Student: The target is a bacterial HicA family toxin from a type II toxin-antitoxin system. Its site puts positively charged strands and loops beside a partly hydrophobic helix, so how can a nanobody satisfy both kinds of chemistry?

Target sequence: MLKNISWRKLVQKFKRLGFDGPYSGGRHLFMVKKELKVRIPNPHRGDISKHLVAEILKQSGISMSDWESV

Starting nanobody: QVQLVETGGGLVQPGGSLRLSCTASGFTIDLSLMHWVRQAPGKGLEWLSSIDVYDGDTSYADSVKGRFTISRDNAKNTLYLQMNSLQPDDTAVYFCAREPFVSRGGEFDYWGQGTQVTVSS

Tutor: Initially, the binder's Asp52 and Asp57 in CDR2 form salt bridges with target Arg39 and Arg45, respectively. In CDR3, Phe101 and Ser103 hydrogen-bond backbone to backbone with target Arg39 and Lys37, while Phe101 and Val102 rest against the helix. Numbering is sequential along each chain. All structures and outcomes here are computed, with no experiment behind them.

Student: What happens with phenylalanine 101 to methionine and serine 103 to glutamate?

Tutor: Predicted affinity is lower. Phe101 normally lies against target Arg39, Leu52 and Ile56, but this candidate cannot be placed reliably. Losing the ring may matter, though the replacements' effects cannot be separated. The start remains the working design.

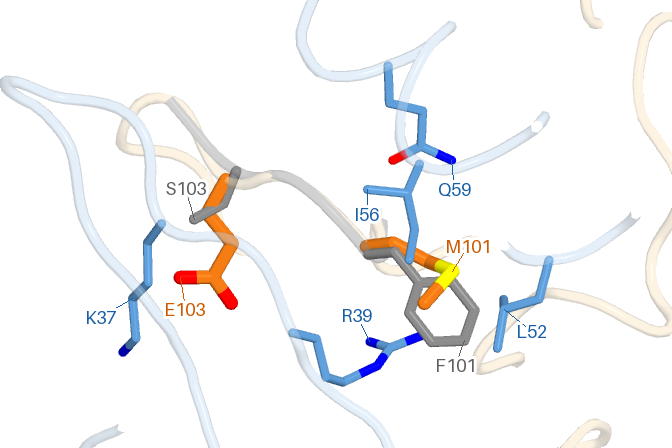
Phenylalanine 101 to methionine and serine 103 to glutamate, with old side chains gray, new ones orange, and target residues including Lys37 and Arg39 blue. The close-ups each come from a single predicted structure, whose polar contacts are dashed; a bond that most other predictions lack is treated as absent in the text.

Student: And serine 50 to aspartate with aspartate 57 to glutamine?

Tutor: Predicted affinity is about level, so neither is kept. Binder Asp50 gains a salt bridge to target Arg27, while Gln57 gives up the one to target Arg45. The changes plausibly cancel.

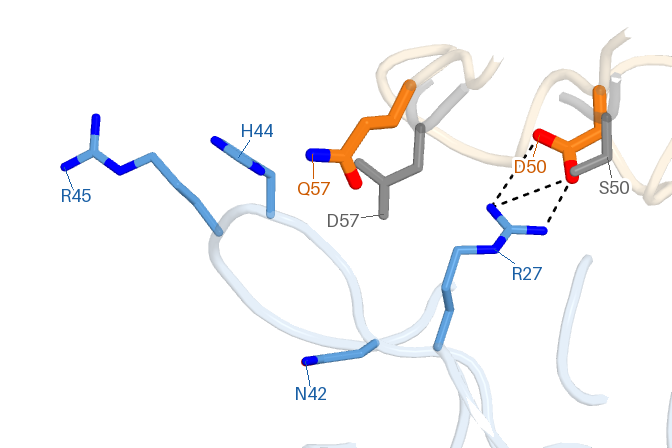
Serine 50 to aspartate and aspartate 57 to glutamine, near target Arg27, His44 and Arg45.

Student: How about serine 59 to leucine and proline 100 to lysine?

Tutor: That is a predicted loss. The original residues only graze target Arg27 and Gln59, and the candidate's placement is uncertain, so contacts offer no explanation.

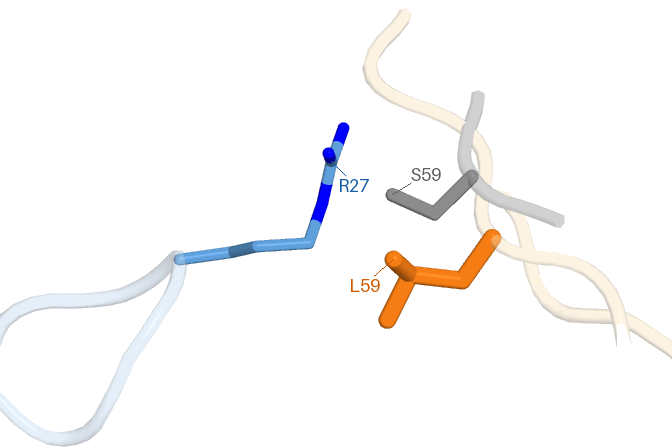
Serine 59 to leucine, beside target Arg27.

Student: What does isoleucine 29 to phenylalanine do?

Tutor: It brings a predicted gain and enters the working design. Neither side chain touches the target steadily. Elsewhere, binder Val53 and Val102 pick up target Leu52 and Leu36, respectively, while binder Tyr54 loses its packing on target Ser49 and Leu52 and its bond to the Ser49 backbone. The larger residue may act indirectly, by repositioning the loops.

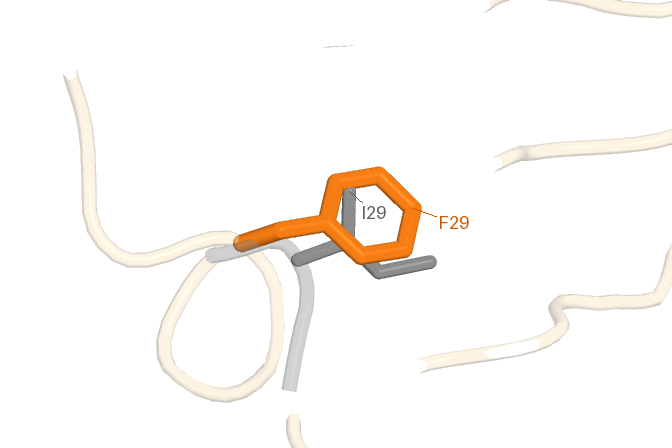
Isoleucine 29 to phenylalanine, with no target residue close enough to draw.

Student: With Phe29 in place, what about arginine 98 to serine?

Tutor: Predicted affinity is far lower. Binder Arg98 only brushes target Glu55 and Gln59. Serine makes no lasting contact, and binder Val102 loses target Leu36. That seems little for such a drop, so arginine may support the shape of CDR3.

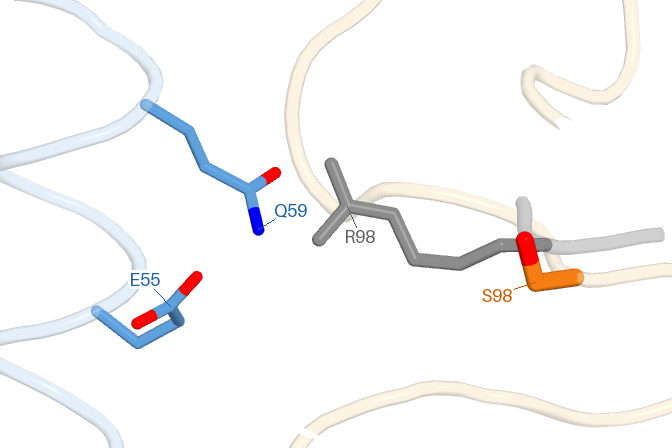
Arginine 98 to serine, near target Glu55 and Gln59.

Student: And leucine 31 to lysine?

Tutor: A large predicted loss follows. Binder Leu31 nestles against His51, Leu52 and Glu55 on the target helix. Lysine loses Leu52, and binder Tyr54 loses a hydrogen bond to target Ser49. Despite the nearby glutamate, this patch seems to prefer a branched hydrocarbon to a flexible, charged chain.

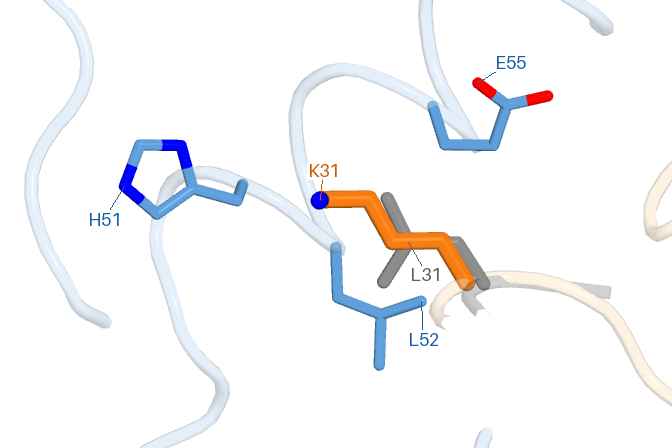
Leucine 31 to lysine, against target His51, Leu52 and Glu55.

Student: What about leucine 31 to tryptophan with glutamate 99 to glutamine?

Tutor: This candidate's predicted affinity is much lower. Trp31 keeps target His51 and Leu52 but loses Glu55. Gln99 stays marginally in touch with target Arg39, now without a complementary charge. Poor ring fit, the missing charge or both could be responsible.

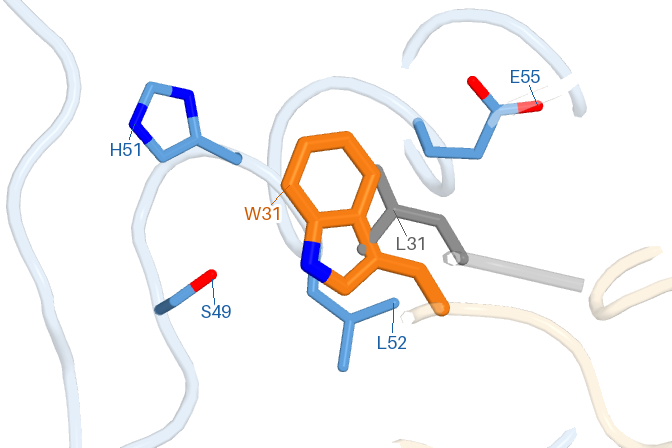
Leucine 31 to tryptophan, near target His51, Leu52 and Glu55.

Student: How do leucine 33 to tyrosine and arginine 98 to asparagine fare?

Tutor: They give a predicted loss. Tyr33 retains target Arg39 and adds His28, but Asn98 has no stable contact, and binder Val53 and Val102 come away from target Leu52 and Leu36. Removing Arg98 is a reasonable suspect, given the serine result, but is not isolated here.

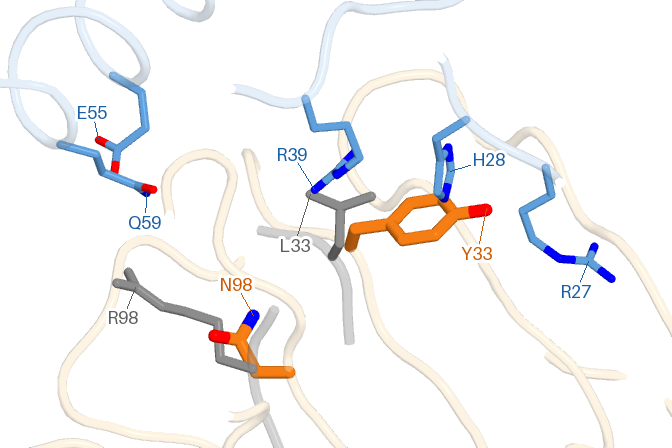
Leucine 33 to tyrosine and arginine 98 to asparagine, with target His28, Arg39, Glu55 and Gln59.

Student: And proline 100 to glutamine with phenylalanine 101 to serine?

Tutor: The predicted loss is large, and no dependable bound arrangement emerges. Proline restricts the loop's backbone, while phenylalanine covers target Leu52 and Ile56. Two polar replacements may sacrifice both shape and hydrophobic burial.

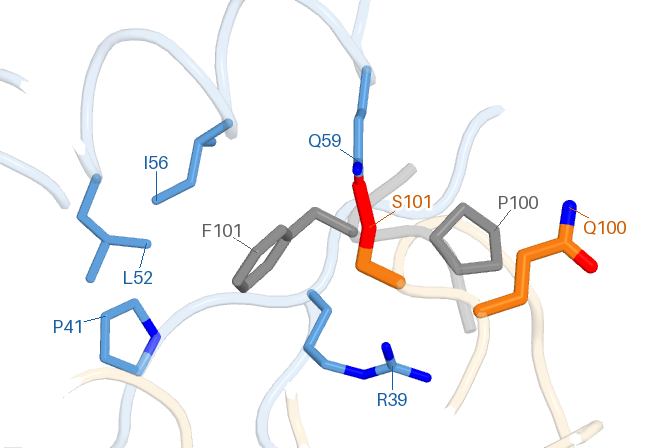
Proline 100 to glutamine and phenylalanine 101 to serine, near target Arg39, Leu52, Ile56 and Gln59.

Student: What does threonine 28 to asparagine change?

Tutor: Predicted affinity hardly moves, so threonine stays. Asn28 turns a faint contact with target Glu55 into a hydrogen bond, while binder Arg104 loses its packing on target Glu35. The new bond may barely repay the cost of displacing water.

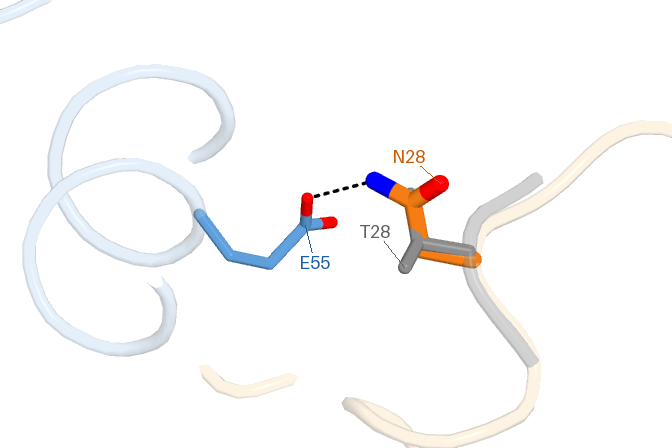
Threonine 28 to asparagine, beside target Glu55.

Student: And glutamate 99 to tryptophan?

Tutor: Predicted affinity falls sharply. Binder Glu99 only skims target His28 and Arg39, and the candidate has no trustworthy placement. A bulky ring might disturb CDR3, or the charge might matter, since the Gln99 candidate also lacks it.

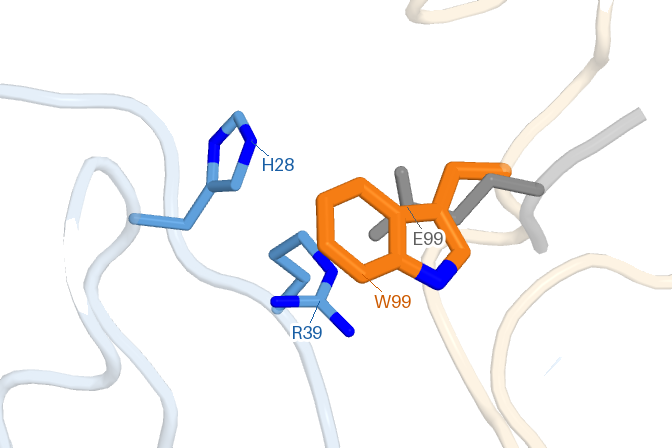
Glutamate 99 to tryptophan, near target His28 and Arg39.

Student: What about aspartate 52 to glutamate with serine 103 to glutamate?

Tutor: Predicted affinity is higher, and both join Phe29 in the working design. Glu52 preserves the salt bridge to target Arg39. Glu103 keeps the backbone bond to target Lys37 and adds packing and a salt bridge there, although binder Val102 loses target Val38 and its bond to Gln59. The Lys37 contacts may help, but neither replacement is tested alone. Glu103 also appears in the unfavorable Met101 candidate, so a pair's result need not describe each member.

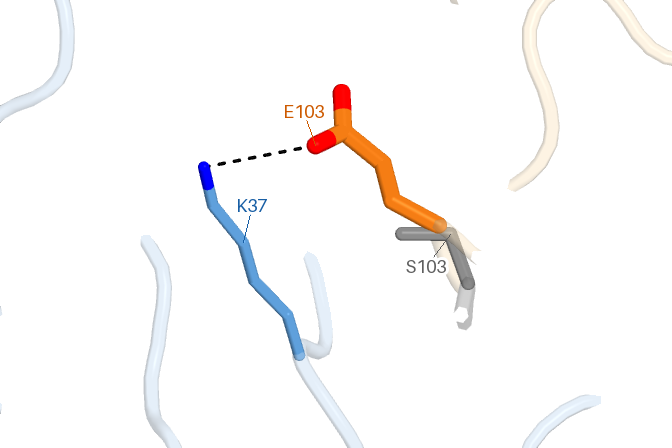
Serine 103 to glutamate, beside target Lys37.

Student: How about threonine 28 to proline and phenylalanine 101 to tryptophan?

Tutor: The pair yields a predicted gain and is carried forward. Pro28 settles against target Glu55. Trp101 keeps the backbone bonds and the packing on target Arg39, Leu52, Ile56 and Gln59, giving up Glu55 and reaching Pro41. The broader ring may better fill the space between strand and helix, and proline may stiffen CDR1, but their shares are unknown.

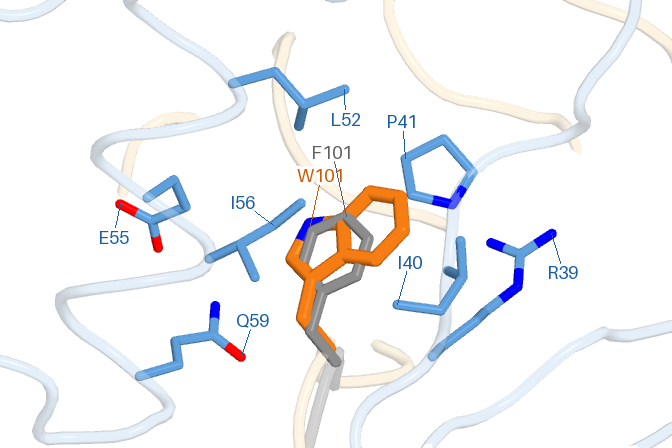
Phenylalanine 101 to tryptophan, among target Arg39, Pro41, Leu52, Ile56 and Gln59.

Student: And serine 59 to aspartate?

Tutor: The prediction is essentially unchanged, and serine stays. Binder Asp59 replaces a glancing contact with packing and a salt bridge to target Arg27. Removing water from the charges may offset their attraction.

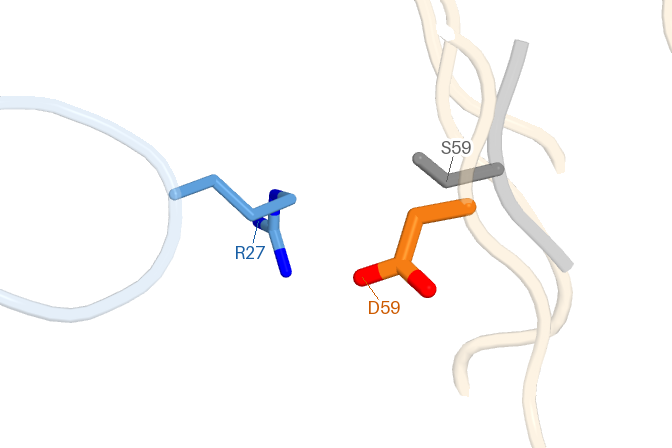
Serine 59 to aspartate, beside target Arg27.

Student: What happens with glutamate 103 to aspartate?

Tutor: Predicted affinity is similar, so the working design keeps glutamate. The shorter Asp103 loses the salt bridge to target Lys37 but retains the backbone bond and packing. That suggests the bridge itself contributes little.

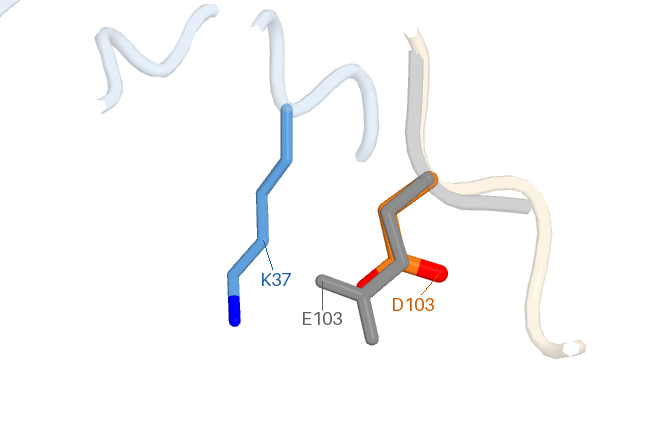
Glutamate 103 to aspartate, beside target Lys37.

Student: And leucine 31 to tyrosine with serine 59 to threonine?

Tutor: Together they lower predicted affinity. Thr59 leans on target Arg27, but Tyr31 loses target Glu55, as tryptophan does. Binder Leu33 also loses target Arg39, and binder Tyr54 its bond to target Ser49. An aromatic ring at 31 may fit poorly, though threonine could contribute.

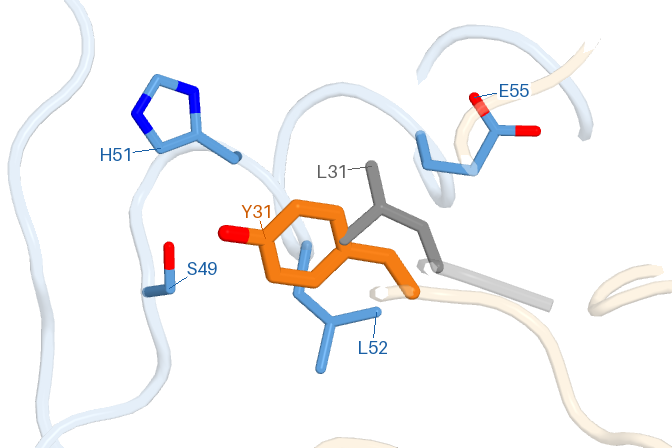
Leucine 31 to tyrosine, near target Ser49, His51, Leu52 and Glu55.

Student: What about arginine 98 to lysine?

Tutor: It is a predicted loss, despite the conserved charge. Lys98 still grazes target Gln59 but no longer Glu55, and binder Leu33 shifts from target Arg39 to His28. Arginine's flat, hydrogen-bonding tip may organize the loop in a way that serine, asparagine and lysine cannot.

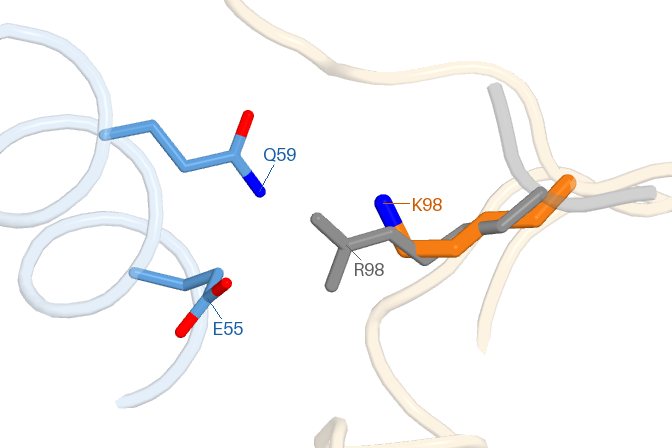
Arginine 98 to lysine, near target Glu55 and Gln59.

Student: Which design comes out best overall?

Tutor: The one carrying Pro28, Phe29, Glu52, Trp101 and Glu103. Its predicted affinity is far higher than the start's, and its interface is modelled with confidence.

Final sequence: QVQLVETGGGLVQPGGSLRLSCTASGFPFDLSLMHWVRQAPGKGLEWLSSIEVYDGDTSYADSVKGRFTISRDNAKNTLYLQMNSLQPDDTAVYFCAREPWVERGGEFDYWGQGTQVTVSS

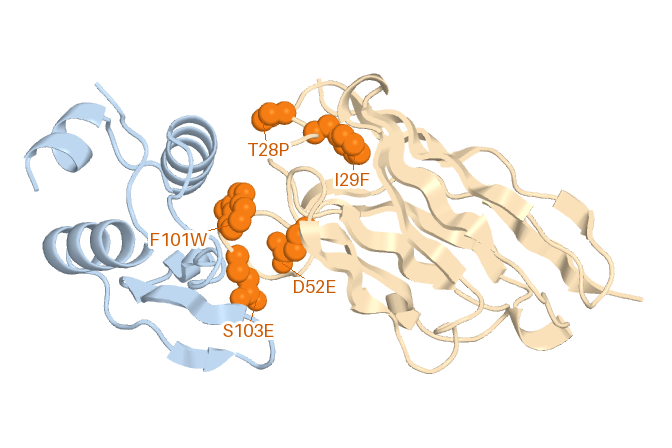
The final complex, with the target pale blue, the binder pale orange and side chains that differ from the start as orange spheres.

Student: So what does this target want from a binder?

Tutor: The predictions favor a CDR3 whose backbone at 101 and 103 pairs with target Arg39 and Lys37, with a large aromatic at 101 covering target Leu52 and Ile56, and Val102 alongside. On the helix, they favor binder Leu31 spanning target His51, Leu52 and Glu55, with Pro28 nearby. The best design sets acidic residues at 52, 57 and 103 opposite target Arg39, Arg45 and Lys37, although either acid serves at 103 and a bridge to target Arg27 brings no clear benefit.

They also favor binder Phe29, Arg98 and Glu99, which have little direct contact and may shape the loops. They argue against lysine at 31 and against replacing Arg98 or Glu99. Less certainly, because the evidence comes from paired replacements, they argue against a bulky ring at 31 or losing the ring at 101.